The target is the flagellar assembly factor FliW from Nautilia, possibly just one domain of it.

Target sequence: MKFKVKKPIPGFENVEEVELSKVDDTIAVLKDGEGRVLFSLINPFALREYSFDVPSDVKALLNINENSKIEVYNNIVMKEPVTESIVNFKAPFLFNLDNQTCAQVILENETFEKMGEFLN

Starting nanobody, numbered sequentially along the chain: DVQLVESGGGLVQPGGSLRLSCAASGDISHILTMGWYRQAPGKQRELVATINALGHTSYADSVKGRFTISRDNAKNTVYLQMNSLRPEDTAVYYCNAVKLRDPRYLVDYWGQGTLVTVSS

Predicted starting complex, target first:
């Protein structure tokens, strides 16, 4: 599914449209208009308790209200072994499925965490 | 660079069971998912089950409750336990791996397939 980027993504500020391509229910990739993978993504709610308030500027940019269908994905840097992979809980991507818009937000009280903390 | 070899197919009576194996070798780093697809004569290849790098699984509705996918990380092997087999499960079963490769493309790797025939 393709989404219009409403807030420039750091490092990819020239990318105005992205494709969210789900690999399964937990893992996805974010592609540019040429099919290049910009980020490997993971569903953070599958990993741990995770919640945040959407900043008001992002709510406005994405036209988010209480009835909006929002999906959240976070960058994962895949490493070997997979327990060493790094999940970016500080900067989730929000995808509004109702209007096909997206943005990345920065959360002040979140961190990067190793995947090993979530695997038995 | 990834080689997938399936085994365990054969002829089985309706209601019977089979266990398929898929051994992965070569450069298996950065595999995001592994899974099983099947193709019956004259039909399109369809997804059966997946298991991702985190161990999370997903199933097609037609096999839920009858098939179980699992992985042995020490052997780099993925299994499909097929129970309560039906004639409509007759197909060639293909192992698949989805890998993130440089310079950031998703690549599918496929095995040669193993035939499962369910017939009275």
């Amino acid at each position: 599914m393709k989404f219009k980027v409403k807030k420039p993504i750091p490092g990819f500020e020239n990318v105005e449209e992205v494709e969210l391509s789900k690999v399964d229910d937990t893992i996805a990739v974010l592609k540019d208009g040429e099919g290049r993978v910009l980020f490997s993504l993971i569903n953070p709610f599958a990993l741990r308790e995770y919640s945040f308030d959407v900043p008001s500027d992002v709510k406005a940019l994405l036209n988010i209200n209480e009835n909006s269908k929002i999906e959240v994905y976070n960058n994962i840097v895949m490493k070997e072994p997979v327990t060493e992979s790094i999940v970016n809980f500080k900067a989730p991507f929000l995808f509004n499925l109702d209007n096909q818009t997206c943005a990345q937000v920065i959360l002040e009280n979140e961190t990067f965490e190793k995947m090993g903390e979530f695997l038995n | 660079d990834v080689q997938l070899v399936e085994s365990g197919g054969g002829l089985v009576q309706p209601g019977g069971s089979l266990r398929l194996s898929c051994a992965a070798s070569g450069d298996i780093s950065h595999i995001l998912t592994m899974g099983w697809y099947r193709q019956a004569p004259g039909k399109q290849r369809e997804l059966v089950a997946t298991i991702n790098a985190l161990g999370h699984t997903s199933y097609a509705d037609s096999v839920k409750g009858r098939f179980t996918i699992s992985r042995d990380n020490a052997k780099n092997t993925v299994y499909l336990q097929m129970n309560s087999l039906r004639p409509e499960d007759t197909a060639v079963y293909y192992c698949n791996a989805v890998k993130l490769r440089d310079p950031r493309y998703l690549v599918d790797y496929w095995g040669q397939g193993t035939l499962v025939t369910v017939s009275s």

All the structures and effects below come from computational predictions assessed at the interface, and none has been measured.

The first trial is p.Ser29Thr + p.Ser58Glu + p.Pro103Leu. The binder's Ser29 in CDR1 only grazes target Glu80, while Ser58 in CDR2 and Pro103 in CDR3 have no stable contacts. The predicted call is that the set enhances binding, and it becomes the current lead. Thr29 packs against target Glu80, and Leu103 brushes target Val37. Glu58 rests on target Asp25 and hydrogen bonds to its backbone, despite the like charges of Asp24 and Asp25. The added contact may outweigh that repulsion, but no one mutation can take the credit.

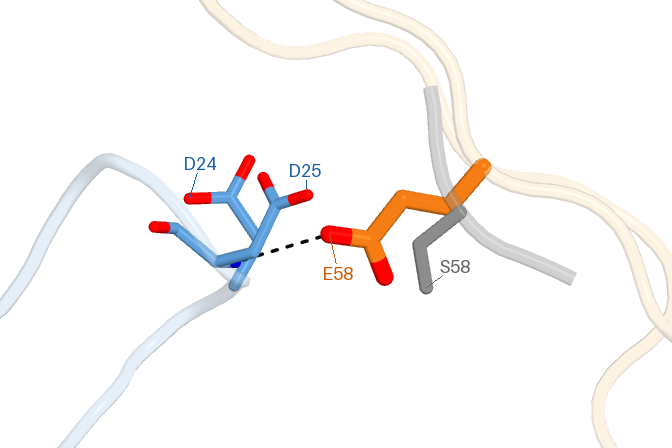
Binder p.Ser58Glu beside target Asp24 and Asp25, with the old side chain in gray, the new one in orange and target residues in blue. In every panel, a dashed line is a polar contact in that particular model; only those that persist from model to model count as bonds in the text.

Next is p.Leu106Phe, in CDR3, where the leucine lies against target Val23 and Val29. What this does, basically, is cut predicted binding sharply, so the current lead stays. The variant has no reliable pose to inspect. My guess is that a larger, rigid ring cannot fit against the valines the way leucine does.

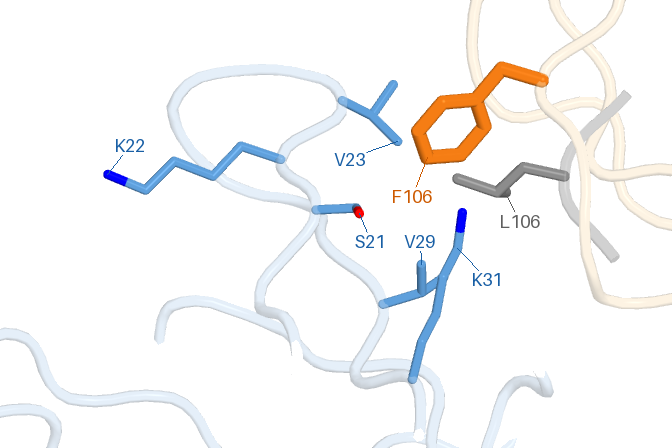
Binder p.Leu106Phe with nearby target residues, including Val23, Val29 and Lys31.

With p.His30Phe, the residue replaced is a CDR1 histidine that packs on target Met78 and hydrogen bonds to Glu80 through its backbone. The mutation is predicted to be strongly beneficial and is carried forward. Phe30 keeps that bond and spreads across target Met78, Lys79 and Glu80. A nonpolar ring probably suits the methionine and the hydrocarbon stems of the charged residues. An unfavorable approach between binder Arg104 and target Arg36 also disappears.

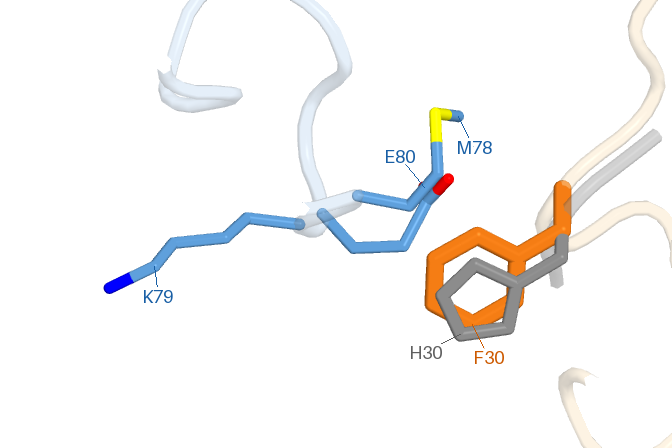
Binder p.His30Phe at target Met78, Lys79 and Glu80.

Then comes p.Arg104Thr. This CDR3 arginine makes a backbone-to-backbone hydrogen bond with target Val37. The prediction is essentially no change in binding, and the current lead keeps arginine. Thr104 preserves the bond and adds packing on target Arg36. A main-chain interaction can survive a side-chain swap, which likely explains the tolerance.

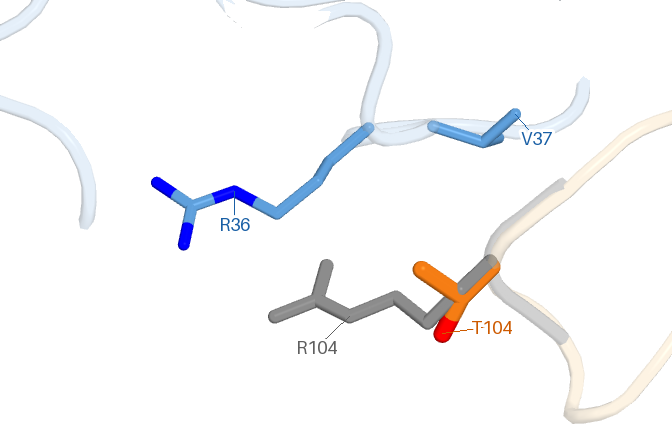
Binder p.Arg104Thr next to target Arg36 and Val37.

The following trial combines p.Leu54Phe + p.Leu100Ile + p.Leu106Asn. Binder Leu54 in CDR2 packs on target Met115 and Leu119 and bonds backbone to backbone with Asn120. In CDR3, Leu100 touches target Val37, and Leu106 touches Val23 and Val29. Modelled binding drops steeply, and the set is discarded. No dependable pose emerges. Reshaping two hydrophobic side chains while making a third polar may disturb too much at once, though the blame cannot be divided.

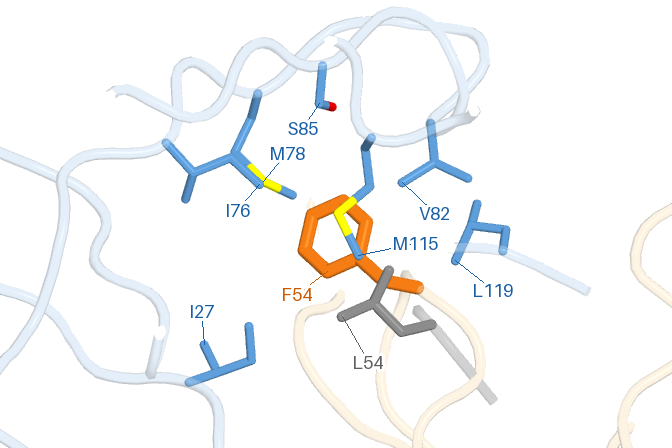
Binder p.Leu54Phe among target residues including Ile27, Met115 and Leu119.

Now take p.Leu100Gln + p.Arg104Ile + p.Leu106Tyr, all in CDR3. The old leucines cover target Val37, Val23 and Val29, and Arg104 supplies the backbone bond to Val37. This combination is predicted to be highly detrimental and is not kept. The nanobody docks differently. Gln100 reaches target Asn75 and Phe112, and Ile104 meets Pro10, Lys90 and Ile106. Tyr106 sits among target Ile9, Phe12, Phe39 and Phe93, with hydrogen bonds to Pro10, Asn75 and Gln104. Plentiful as these contacts look, I read them as a sign that the original fit has been lost.

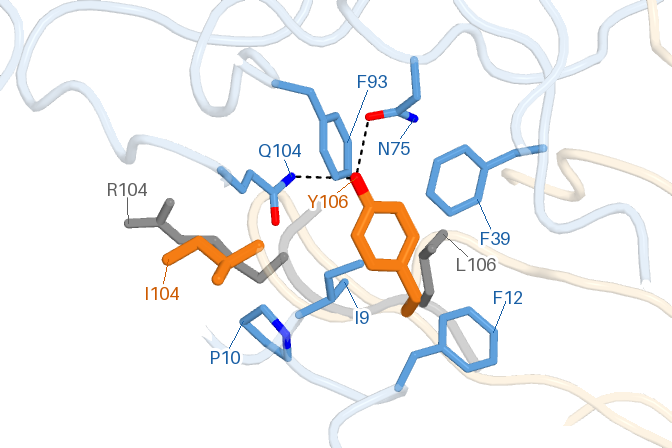
Binder p.Leu106Tyr and p.Arg104Ile, with the old binder laid onto the new pose, near target residues including Pro10, Phe12, Asn75 and Phe93.

Another trial brings p.Ala53Met + p.His56Arg + p.Arg104Thr. In CDR2, Ala53 touches target Val82, while His56 hydrogen bonds to target Thr26 and packs on Ala46. Arg104 has its backbone bond to target Val37. The predicted verdict is better binding, making this the current lead. Met53 extends across target Ile27, Met78, Val82 and Met115, a hydrophobic patch that alanine presumably underfills. Arg56 hydrogen bonds to target Asn120 and the backbones of Ala46 and Phe118. Thr104 behaves as before, and binder Thr33 loses its packing on target Asp24. Since p.Arg104Thr was neutral alone, the gain probably comes from one or both CDR2 mutations.

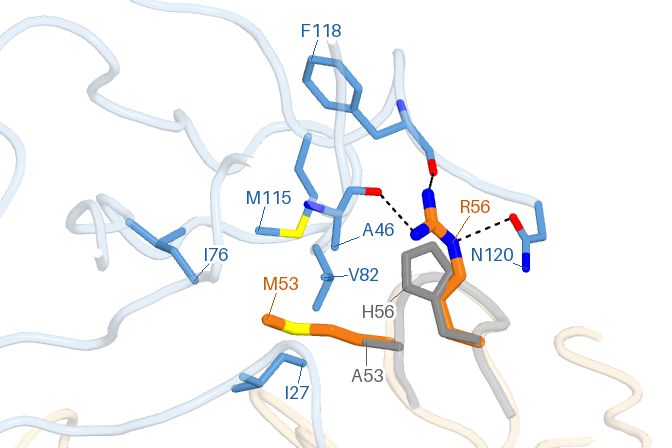
Binder p.Ala53Met and p.His56Arg with target residues including Ile27, Ala46, Val82, Met115, Phe118 and Asn120.

On that background comes p.Thr29Tyr + p.Arg56Gly + p.Thr104Ala. Binder Thr29 packs on target Glu80, Arg56 bonds to target Ala46, Phe118 and Asn120, and Thr104 contacts target Arg36 and Val37. The net effect is to reduce predicted binding, so none is adopted. Tyr29 and Ala104 retain their predecessors' contacts, but Gly56 holds on to nothing. Neighboring Leu54 also loses its packing on target Phe118 and its backbone bond with Asn120. Removing the arginine is the likeliest cause, although it is not isolated here.

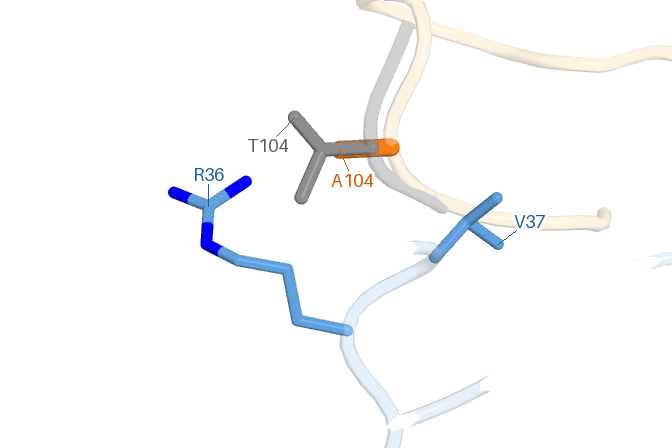
Binder p.Thr104Ala beside target Arg36 and Val37.

Consider p.Met53Phe + p.Leu100Tyr + p.Tyr105Arg. Binder Met53 spans the hydrophobic patch, Leu100 rests on target Val37, and Tyr105 in CDR3 lies against target Arg36. These are expected to be detrimental to binding, and the current lead stands. Phe53 misses target Met78, and Arg105 has no lasting contact, though Tyr100 keeps Val37 and adds a hydrogen bond to target Ser40. The CDR2 contacts shift too: Leu54 trades target Phe118 and Asn120 for Leu47, and Arg56 trades Ala46 for Thr26. The stiff ring at 53 may displace the loop, and an arginine is a poor electrostatic partner for target Arg36.

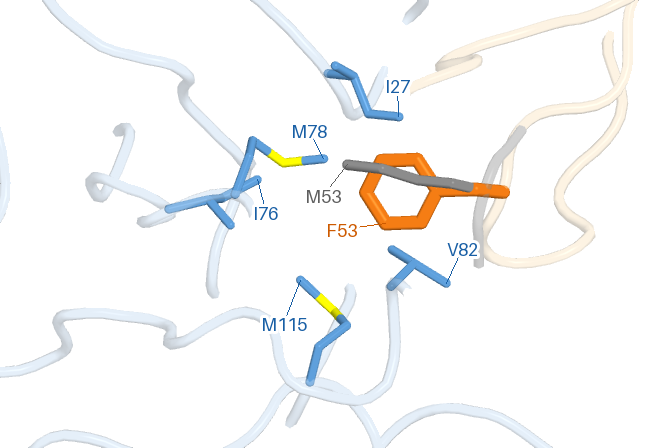
Binder p.Met53Phe among target Ile27, Ile76, Met78, Val82 and Met115.

The mutation p.Phe30Lys replaces the binder ring lying across target Met78, Lys79 and Glu80. The computed result is weaker binding, so phenylalanine stays. Lys30 still touches Met78, has the backbone bond to Glu80 and even forms a salt bridge with it, but no longer packs on Lys79 or Glu80. An exposed charge pair competes with water and apparently cannot repay the lost ring packing.

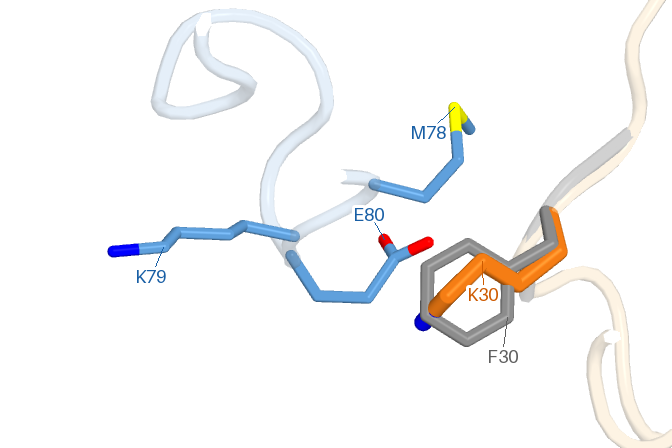
Binder p.Phe30Lys at target Met78, Lys79 and Glu80.

Next up is p.Phe30Tyr + p.Arg101Lys + p.Tyr105Glu. Binder Phe30 covers the same target loop, Arg101 in CDR3 has no persistent contact, and Tyr105 packs on target Arg36. Together they leave predicted binding about where it was, and the current lead is retained. Tyr30 reproduces the ring's packing, consistent with an aromatic preference. Lys101 stays unengaged, and Glu105 only skims target Val37, without pairing with Arg36. The ring at 105 may be dispensable, unless opposing effects cancel.

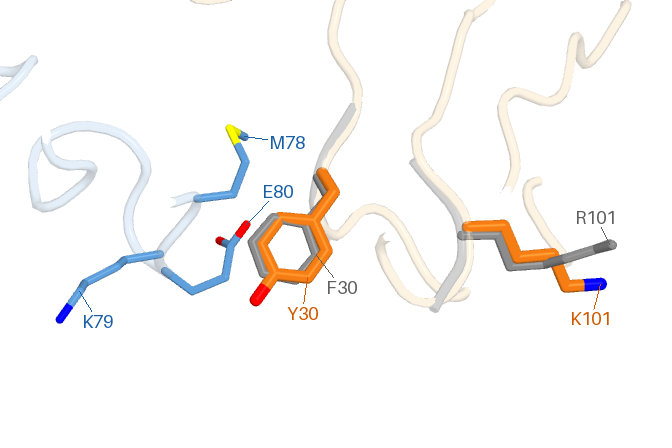
Binder p.Phe30Tyr and p.Arg101Lys, shown with target Met78, Lys79 and Glu80.

Here p.Leu100Ile appears by itself, changing the binder leucine that packs on target Val37. It is predicted to be unfavorable for binding and is dropped. Ile100 makes only glancing contact with target Val29, Val37 and Ser40. Binder Leu106 picks up target Lys31, but Leu54 loses target Phe118 and Tyr105 loses target Arg36. The two isomers are similarly hydrophobic, so shape is the likely issue: branching closer to the backbone seems to spoil the fit.

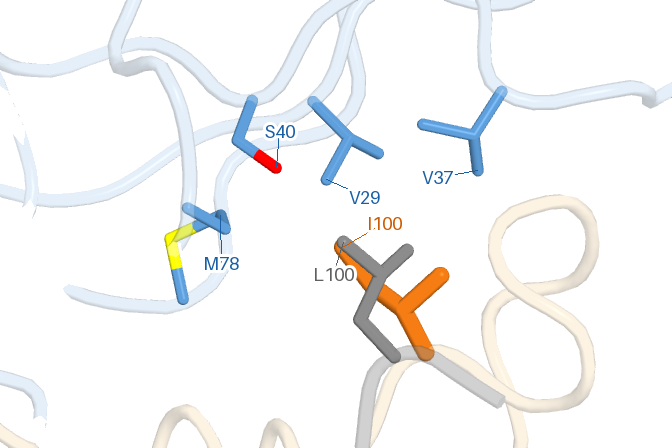
Binder p.Leu100Ile near target Val29, Val37, Ser40 and Met78.

The set p.Leu32Ile + p.Asn52Leu + p.Tyr105His touches every CDR. Binder Leu32 packs on target Val23, Asn52 hydrogen bonds to target Asp24 and packs on Ile27, and Tyr105 leans on target Arg36. The predicted call is much weaker binding, and the current lead is unchanged. The variant finds no trustworthy pose. I suspect position 52, since leucine cannot hydrogen bond to the aspartate, but the other mutations cannot be cleared.

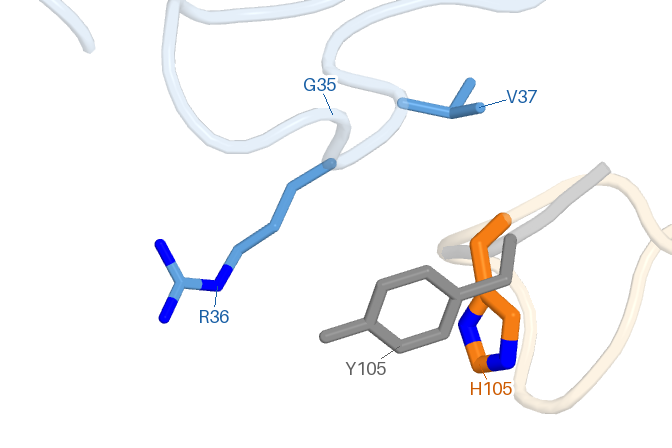
Binder p.Tyr105His, with the variant laid onto the earlier design's pose, beside target Gly35, Arg36 and Val37.

Then there is p.Met53Leu + p.Arg56Gly + p.Leu103Glu. Binder Met53 covers the hydrophobic patch, Arg56 bonds to target Ala46, Phe118 and Asn120, and Leu103 lightly touches target Val37 and Met78. What they do is lower modelled binding substantially, so they are left behind. Leu53 keeps only target Val82 and Met115, Gly56 is disengaged, and Glu103 just brushes Val37. Binder Leu54 again loses target Phe118 and Asn120, and Tyr105 loses target Arg36. New packing of Leu32 on target Ile27 and Leu54 on target Leu47 does not compensate. Shortening both CDR2 side chains plausibly loosens the loop's hold.

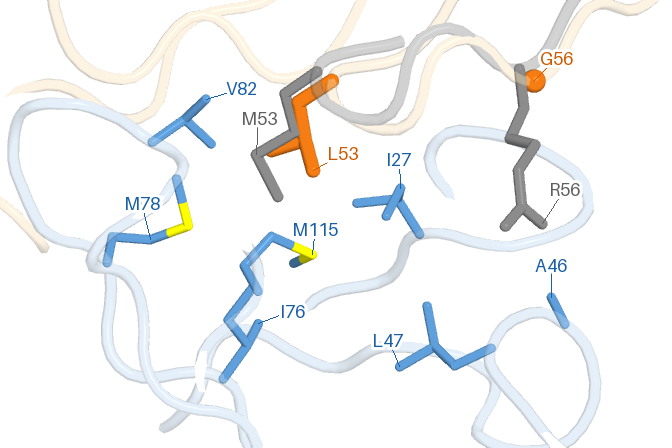
Binder p.Met53Leu and p.Arg56Gly with target residues including Ile27, Ala46, Met78, Val82 and Met115.

Within CDR1, p.Thr29Lys + p.Leu32Met + p.Thr33Ile changes a threonine on target Glu80 and a leucine and threonine on target Val23. The combination is predicted to be roughly neutral and does not replace the current lead. Lys29 still packs on Glu80. Met32 and Ile33 keep Val23 and add target Val29 and Asp24, respectively. Meanwhile binder Glu58 loses its packing on Asp24, and Leu106 loses Val23, so the gains and losses may simply balance.

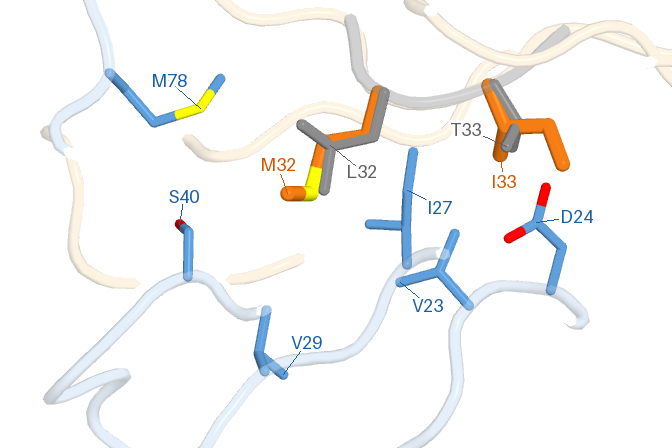
Binder p.Leu32Met and p.Thr33Ile near target residues including Val23, Asp24 and Val29.

The mutation p.Leu106Phe returns on the current lead, where the binder's leucine still packs on target Val23 and Val29. The prediction is a large loss of binding, and leucine stays. Once again no convincing pose forms. The same result on two backgrounds suggests that the ring itself fits badly here.

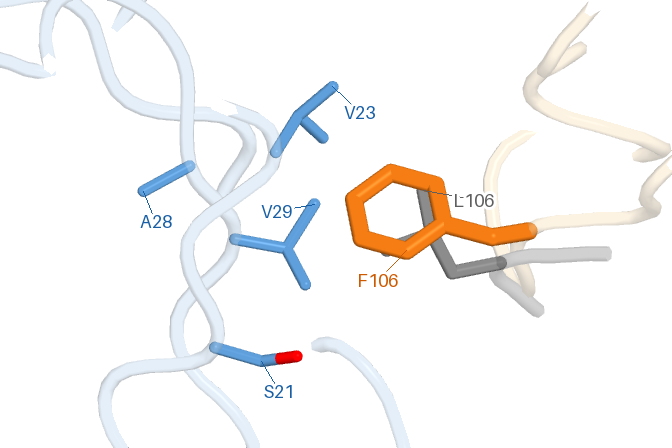
Binder p.Leu106Phe beside target Ser21, Val23, Ala28 and Val29.

The best design overall carries p.Ser29Thr + p.His30Phe + p.Ala53Met + p.His56Arg + p.Ser58Glu + p.Pro103Leu + p.Arg104Thr. It has a confidently modelled interface and is predicted to bind far better than the starting nanobody.

Its sequence: DVQLVESGGGLVQPGGSLRLSCAASGDITFILTMGWYRQAPGKQRELVATINMLGRTEYADSVKGRFTISRDNAKNTVYLQMNSLRPEDTAVYYCNAVKLRDLTYLVDYWGQGTLVTVSS

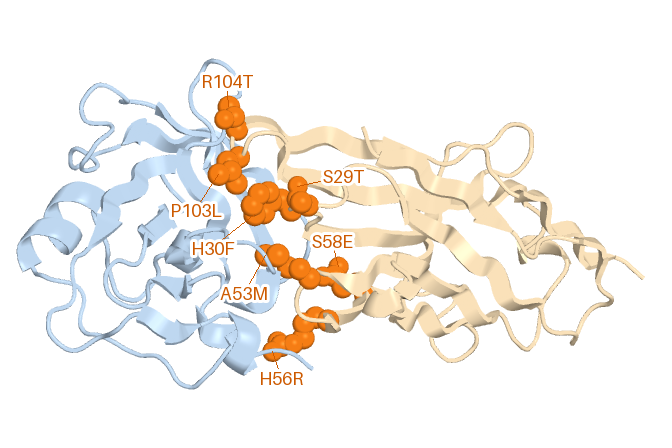
The whole final complex, with the target in pale blue, the binder in pale orange and side chains that differ from the start as orange spheres.

For FliW, the predictions favor an aromatic ring at binder position 30, lying across target Met78, Lys79 and Glu80. Phenylalanine there is the clearest single gain. In CDR2, they favor a long, flexible methionine at 53 for the patch of target Ile27, Met78, Val82 and Met115, leucine at 54 against Met115, Phe118 and Leu119, and arginine at 56 to donate hydrogen bonds around Asn120. Asn52 is worth keeping for its bond to target Asp24. Those CDR2 preferences all rest on combined mutations.

In CDR3, the predictions favor leucine at 100 and 106, against target Val37 and the Val23 and Val29 pair, respectively. Binder position 104 works through its backbone and accepts arginine or threonine, and position 29 also appears fairly permissive. The clearest things to avoid are phenylalanine at 106, isoleucine at 100 and lysine at 30, with glycine at 56 and a polar residue at 106 also suspect.